The target is a DUF1573 domain-containing protein from Bacteroidota.

Target sequence: MGKLFLILAFAFLLACNNHEKRQNISVPEKTGAWAMFEIRKEFHNFGTLHDGEIVSYPFWFKNPGEAPLKITGTDTDCGCIQLSVPEYGIAPGDSAYIEVTYNSAGDVGKVIKTITVFANIKEKKIQFHIAADVKNKWIELNN

Starting minibinder: NSETEAIAKAIIEAAKDIIIDFKANRDNPSKELYDALFEAFVALGEILEKVESEELRSEIKELIKIARKLLADQ

Predicted structure:
Amino acid sequence: MGKLFLILAFAFLLACNNHEKRQNISVPEKTGAWAMFEIRKEFHNFGTLHDGEIVSYPFWFKNPGEAPLKITGTDTDCGCIQLSVPEYGIAPGDSAYIEVTYNSAGDVGKVIKTITVFANIKEKKIQFHIAADVKNKWIELNN
Amino acid sequence: NSETEAIAKAIIEAAKDIIIDFKANRDNPSKELYDALFEAFVALGEILEKVESEELRSEIKELIKIARKLLADQ
């Protein structure tokens, strides 16, 4: 008498759990709806700079994906980096650039800075880098 | 193109050797070892834009990630 109700209730709970699990698994993957962030020049070496020099470089990229590319956030290693990013989505097949401005004031010697860009892409983010060798009077005294 | 791939493979092998040495001396790397890893990072970054083989590009990107992390931890 109670055994049949327990089996049905247990089977019903398992079905609900399986349904939610399957929905959760299938929802995160969207085929053909993603933007893509294609950047061939993921790196720029500014070379030797004198302390306080301000330099900039445009990192060109393309959206070869099937959805508009939306930059949803950025992160940099320090306040010495200023970014100018496209404010609107980049249509499929279109190109744009991110202008990276580096202020070398306060840096010493060989440095690497990383720029992180968050977007509606499968990877969720992409990184690119700049390098410089910053000379100042303190480094030159230690030559 | 085949010259570019040969140069890329040479840079990859040199970078791997430098990374191994750097990891072995991670607690107190010499200035010379730091500078070598930095130059390897720069060389990897510069050759990446010239290499078209996706296999080589993927390997270069992984080495860039490793070198960057090791340099940043200093």
């Amino acid at each position: 008498m109670g055994k049949l109700f327990l089996i049905l209730a247990f089977a019903f709970l398992l079905a609900c759990n399986n349904h939610e699990k399957r929905q959760n698994i299938s929802v995160p993957e969207k085929t053909g709806a993603w933007a893509m962030f294609e950047i061939r020049k993921e790196f720029h070496n500014f070379g030797t700079l004198h302390d306080g020099e301000i330099v900039s470089y445009p990192f060109w990229f393309k959206n070869p994906g099937e959805a508009p590319l939306k930059i949803t956030g950025t992160d940099t290693d320090c306040g010495c980096i200023q970014l100018s990013v496209p404010e609107y989505g980049i249509a499929p097949g279109d190109s744009a650039y991110i202008e990276v401005t580096y202020n070398s004031a306060g840096d010493v010697g060989k440095v690497i800075k990383t720029i992180t860009v968050f977007a509606n892409i499968k990877e969720k983010k992409i990184q690119f880098h700049i390098a410089a060798d910053v000379k100042n009077k303190w480094i030159e005294l230690n030559n | 193109n085949s010259e570019t791939e040969a140069i890329a493979k040479a840079i990859i092998e040199a970078a791997k050797d430098i990374i191994i040495d750097f990891k072995a001396n991670r607690d107190n790397p010499s200035k010379e070892l730091y500078d070598a890893l930095f130059e390897a990072f720069v060389a990897l970054g510069e050759i990446l834009e010239k290499v078209e083989s996706e296999e080589l590009r993927s390997e270069i990107k992984e080495l860039i990630k490793i070198a960057r992390k090791l340099l940043a931890d200093q």

All structures and binding effects described here come from computation, and none has been measured.

## Trial 1: S2K

Q: What is S2K likely to do to binding?

A: Likely nothing, and the starting sequence stays as the working design. Binder position 2, in helix 1, makes no lasting target contact as serine or lysine. Elsewhere, binder E49 loses a hydrogen bond to the backbone of target R40, at no evident cost.

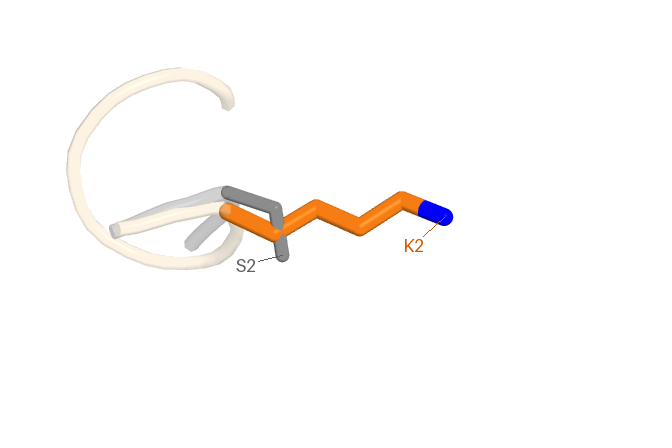
S2K, with the old side chain in gray and the new in orange; target residues, blue in these close-ups, are too distant to appear. The close-ups each come from a single predicted structure, whose polar contacts are dashed; only those that persist from model to model count as bonds in the text.

## Trial 2: K23Q

Q: Where does the K23Q variant land relative to the working design?

A: On par in predicted binding, so it is not kept. Neither lysine nor glutamine engages the target steadily from this helix 1 position, which probably explains why removing the charge matters so little.

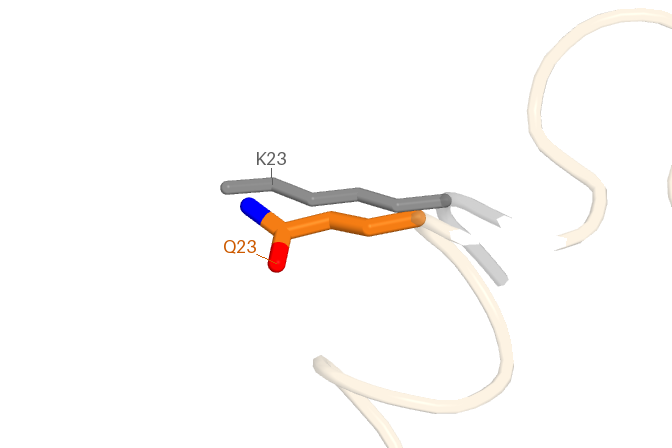
K23Q, with no target residue near enough to draw.

## Trial 3: D35L and F38Y

Q: Do D35L and F38Y together improve, impair or maintain predicted binding?

A: They impair it severely and are dropped. In the working design's helix 2, D35 rests against target K110, while F38 lies on target K110, V111, I112 and A131. The variant cannot be placed reliably on the target. A hydroxyl may fit poorly in that largely greasy patch, or removing an acid beside a lysine may hurt; the trial cannot separate the two.

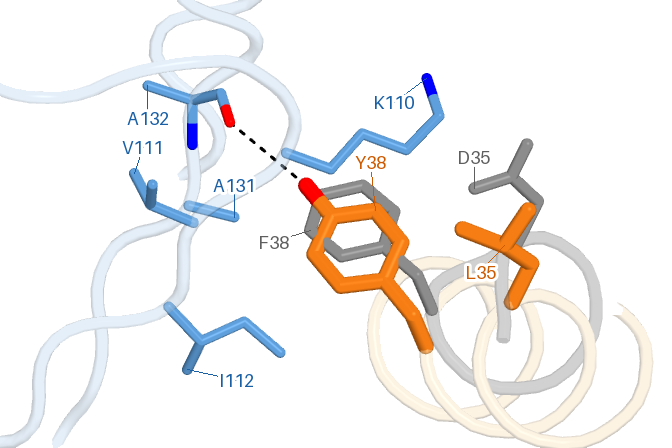
F38Y and D35L beside target K110, V111, I112, A131 and A132.

## Trial 4: F41M

Q: Claim: the F41M variant is a better binder than the working design. Agree or disagree?

A: Disagree; it is predicted to be about equal and is not kept. Binder F41, in helix 2, touches target F43, I112 and H129. Methionine keeps F43 and I112 but not H129, while binder E46 and L71 lose their contacts with target F43 and I112, respectively. A long, flexible, nonpolar side chain seems an adequate substitute for the ring.

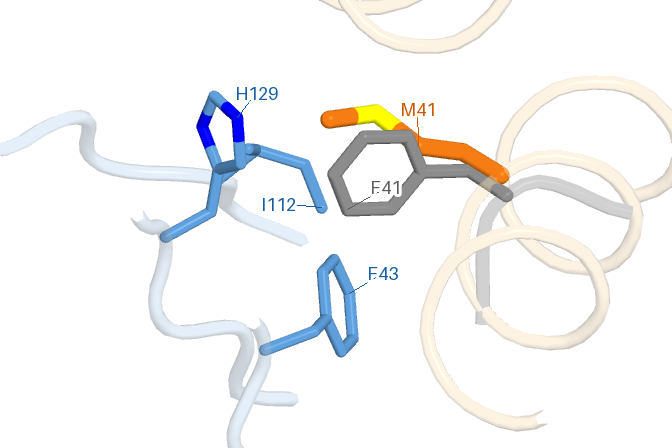
F41M near target F43, I112 and H129.

## Trial 5: L71R

Q: Would L71R be a gain or a loss for binding to the target?

A: Neither, by prediction, so leucine stays. Binder L71, in helix 3, leans on target I112. Arginine preserves that contact and adds a hydrogen bond to the backbone of target K110. The cost of partly burying a charge may offset the new bond.

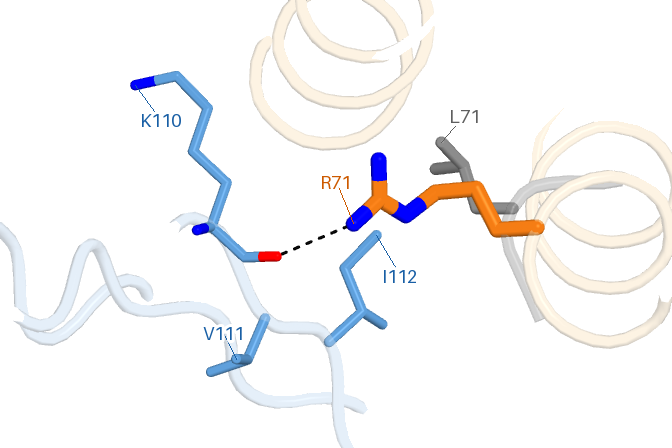
L71R beside target K110, V111 and I112.

## Trial 6: L71F

Q: Is this binder improved by L71F?

A: It appears so: predicted binding improves, and L71F joins the working design. Where leucine reaches only target I112, phenylalanine spreads across K110, V111 and I112. Binder D35 also gains a salt bridge with target K110. The broad, nonpolar ring plausibly covers this stretch of strand more fully.

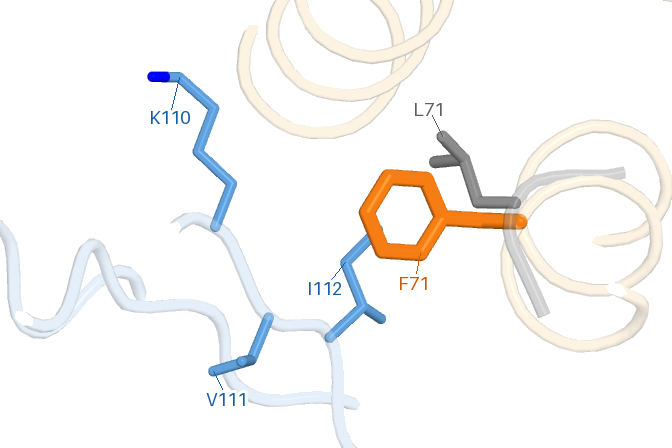
L71F against target K110, V111 and I112.

## Trial 7: F41Y and G45N

Q: What are F41Y and G45N likely to do to binding?

A: Likely enhance it, and both are carried forward. In binder helix 2, Y41 keeps the old ring's contacts with target F43 and I112 but gives up H129. A turn along, G45 only grazes target F43, whereas asparagine settles against it. Binder R68 gains a hydrogen bond to target H129; binder V42 and E46 leave F43, and binder K61 loses its salt bridge with target E42. Filling the space beside glycine may help, but neither edit can be credited alone.

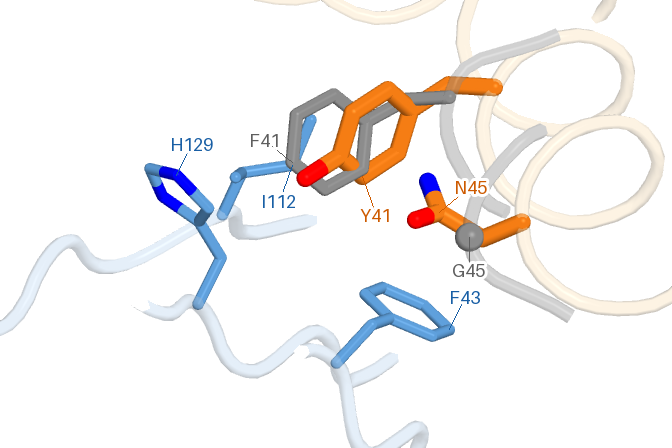
F41Y and G45N near target F43, I112 and H129.

## Trial 8: F38I, Y41F and E46Y

Q: Where does a variant with F38I, Y41F and E46Y land relative to the working design?

A: Far below it in predicted binding, so all are discarded. Before these helix 2 edits, F38 covers target K110, I112 and A131, Y41 meets target F43 and I112, and E46 just brushes target N45. Afterward, no dependable binding arrangement emerges. Earlier designs accommodate F41, so suspicion falls more on the smaller, branched isoleucine or the bulky Y46.

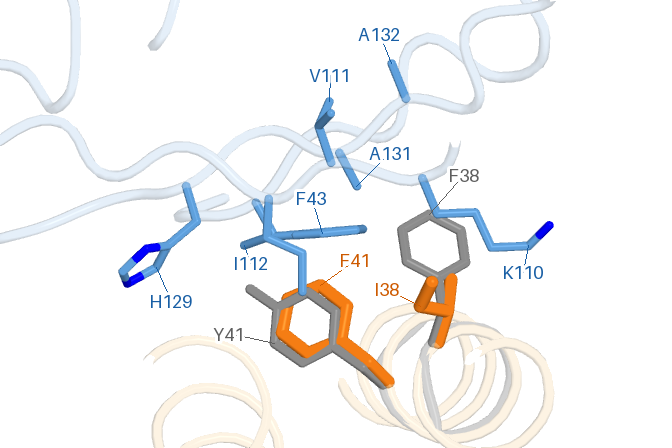
F38I and Y41F, with the variant overlaid on the earlier design's pose, near target F43, K110, I112, H129 and A131.

## Trial 9: Y41L and R68G

Q: Do Y41L and R68G together improve, impair or maintain predicted binding?

A: They impair it greatly and are not kept. Binder L41 still touches target I112 but no longer F43. In helix 3, R68 lies along target I112 and H129 and hydrogen-bonds to the histidine; glycine does none of this. Binder F71 also loses target K110, while binder Y34 gains a hydrogen bond to that residue's backbone. Both edits strip away interface surface, and glycine may loosen the helix too.

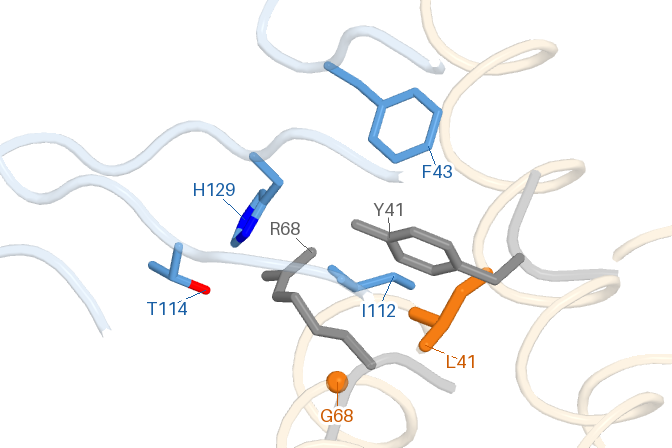
Y41L and R68G near target F43, I112, T114 and H129.

## Trial 10: E39R, E46V and R68F

Q: Claim: the variant with E39R, E46V and R68F binds better than the working design. Agree or disagree?

A: Disagree; it is predicted to bind much worse and is set aside. Binder E39 and E46, in helix 2, lose their faint contacts with target K110 and N45, respectively. Binder F68 still meets target I112 and H129 but cannot supply arginine's hydrogen bond, and binder E49 loses its salt bridge with target K41. The missing polar interactions could explain the drop, as could removing acids near target lysines.

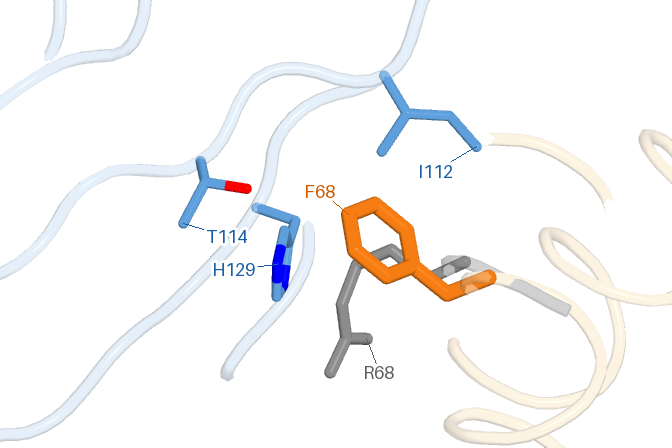
R68F beside target I112, T114 and H129.

## Trial 11: N45T, E49R and F71Y

Q: Would N45T, E49R and F71Y together be a gain or a loss for binding?

A: A predicted loss, so the working design stands. Binder T45 touches target F43 as asparagine does. E49R, also in helix 2, turns a salt bridge with target K41 into a meeting of positive charges. Binder Y71 keeps target K110 and I112 and hydrogen-bonds to the K110 backbone, but loses V111.

Elsewhere, binder L48 and I64 reach target F43 as Y41 leaves it. Target K110 loses both its salt bridge with binder D35 and its like-charge neighbor, binder K31. The charge reversal is a plausible culprit, though it is not isolated.

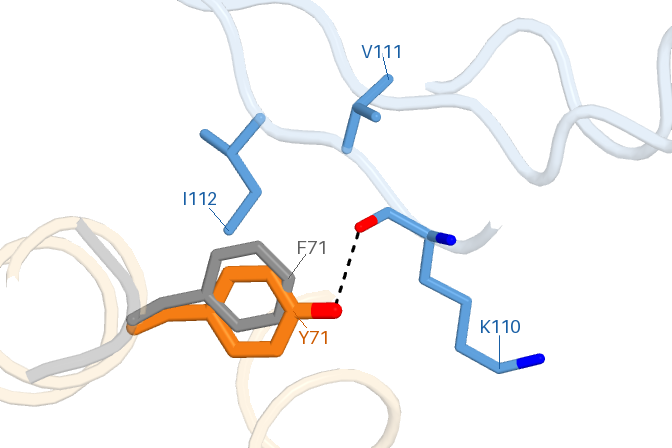
F71Y beside target K110, V111 and I112.

## Trial 12: F38E and Y41L

Q: Is this binder improved by F38E and Y41L?

A: It appears not; predicted binding worsens sharply, and neither is kept. The pair removes the binder rings that flank target I112, and the variant has no credible placement. Y41L still allows a placement in trial 9, which suggests that the charged glutamate suits the nonpolar surface around target I112 and A131 poorly.

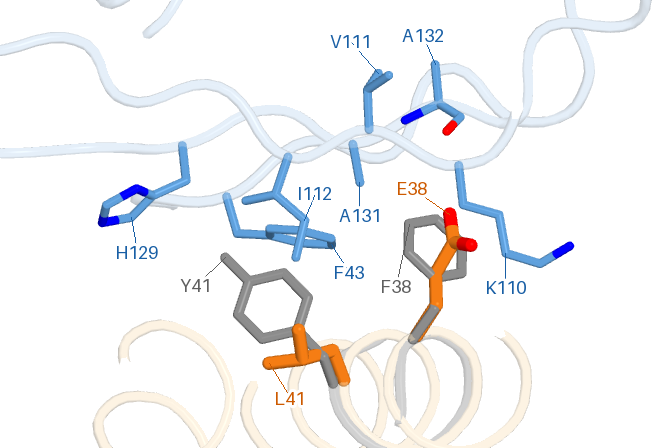
F38E and Y41L, with the variant overlaid on the earlier design's pose, near target F43, K110, I112, H129 and A131.

## Trial 13: I18T

Q: What is I18T likely to do to binding?

A: Likely nothing, and it is not adopted. Binder position 18 belongs to helix 1 and has no consistent target contact before or after, so the smaller, more polar threonine has little direct way to affect the interface.

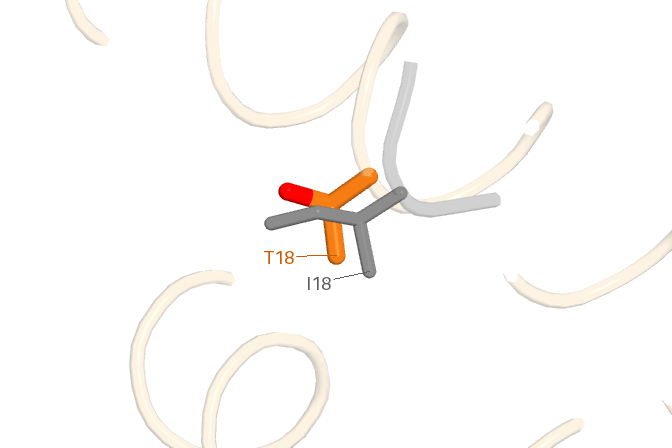
I18T, with no target residue within drawing range.

## Trial 14: S2K, Y34R and E39D

Q: Where does a variant with S2K, Y34R and E39D land relative to the working design?

A: Above it in predicted binding, and it becomes the working design. Binder position 2 remains clear of the target. In helix 2, Y34R gives up a glancing contact with target K110, while D39 skims that lysine as E39 does. Binder K31 no longer brings its positive charge near K110, but the D35 salt bridge disappears, as does binder F71's contact with target V111. These contacts do not clearly explain the gain. S2K alone is neutral in trial 1, and the other edits are not separated.

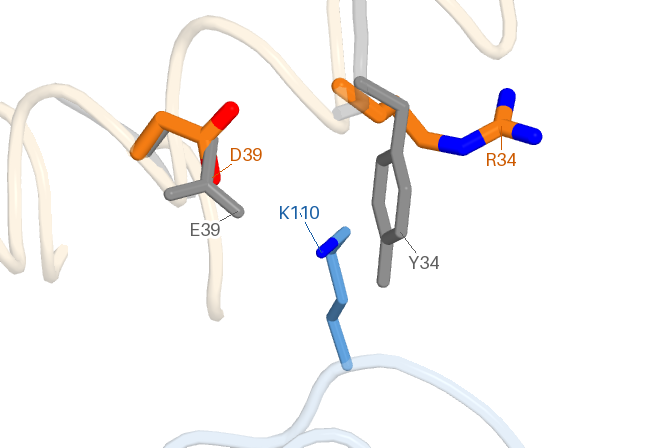
E39D and Y34R near target K110.

## Trial 15: R68S

Q: Does R68S improve, impair or maintain predicted binding?

A: It impairs it heavily, so arginine stays. Binder S68 loses the contacts with target I112 and H129, hydrogen bond included, and a new contact between binder V42 and target F43 does not compensate. This lone edit shows that position 68 matters: serine is polar, but apparently too short to reach.

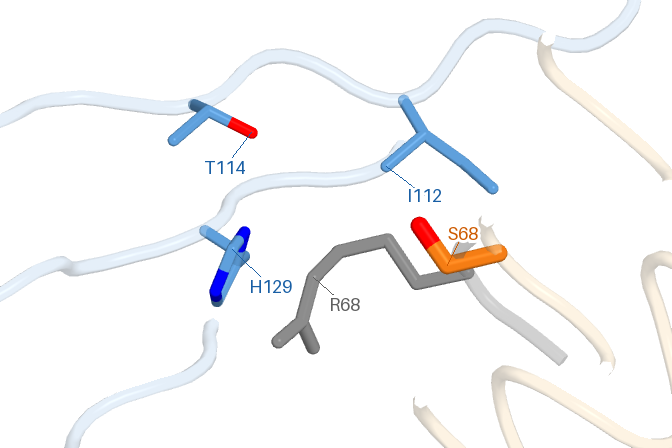
R68S near target I112, T114 and H129.

## Trial 16: Y41L and R68K

Q: Claim: the variant with Y41L and R68K binds better than the working design. Agree or disagree?

A: Disagree; predicted binding is far weaker, and the pair is dropped. Binder L41 again holds target I112 but misses F43, which binder V42 now touches. Binder K68 meets target H129 without the hydrogen bond and loses I112. Keeping the positive charge does not save this variant, though the leucine may share the blame.

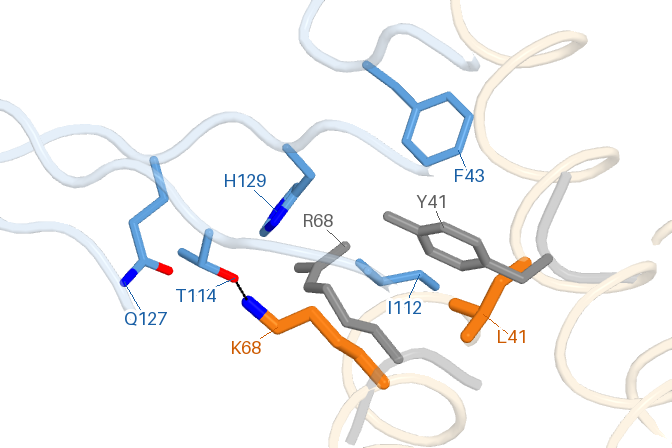
R68K and Y41L near target F43, I112, T114, Q127 and H129.

## Trial 17: F38G and F71W

Q: Would F38G and F71W together be a gain or a loss for binding?

A: A large predicted loss, and neither is retained. Binder F38 and F71 both sit against target K110 and I112, with F38 also reaching A131. After the edits, the binder's position on the target is uncertain. Glycine probably leaves a hollow, and tryptophan may be too bulky, but their effects cannot be untangled.

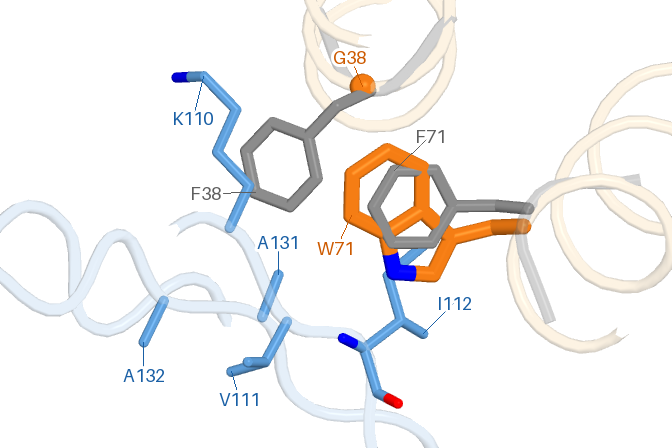
F38G and F71W, with the variant overlaid on the earlier design's pose, near target K110, V111, I112 and A131.

## Trial 18: R68M

Q: Is this binder improved by R68M?

A: It appears not; predicted binding worsens, and R68 remains. Methionine preserves the contacts with target I112 and H129 but lacks the hydrogen bond and the charge. The loss is smaller than with serine, suggesting that both arginine's long stem and its polar tip contribute.

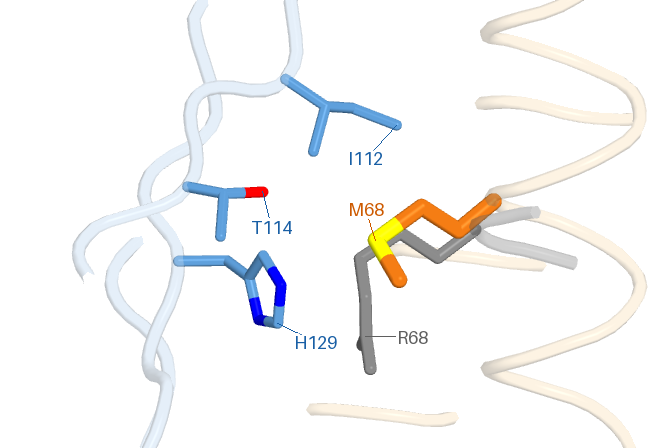
R68M beside target I112, T114 and H129.

## What this target wants

The best design overall comes from trial 14 and carries S2K, Y34R, E39D, F41Y, G45N and L71F. It is predicted to bind far better than the start, with a confidently modelled interface.

Final minibinder: NKETEAIAKAIIEAAKDIIIDFKANRDNPSKELRDALFDAYVALNEILEKVESEELRSEIKELIKIARKLFADQ

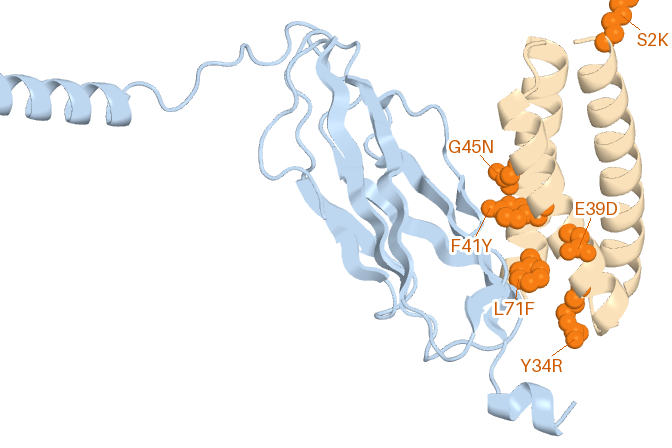
The whole final complex, with the target in pale blue, the binder in pale orange and side chains that differ from the start as orange spheres.

The predictions favor a binder whose helices 2 and 3 cover the target's strands around F43, K110, I112, H129 and A131. Target I112 is the hub, met by binder F38, Y41, R68 and F71. Phenylalanine is favored at binder position 71, where it beats leucine, and at 38, where every replacement accompanies a large loss, though always with other edits. Y41 paired with N45 suits target F43. At binder position 68, arginine is preferred, apparently for combining reach with a hydrogen bond to target H129.

Around the edges, the modelled interface places acids by target lysines: binder E49 forms a salt bridge with target K41, and binder D35 rests on target K110. The predictions argue against replacing R68, especially with something short, and, less directly, against changing F38, using leucine at binder position 41 or putting a positive charge at 49. The helix 1 edits tried alone make little predicted difference.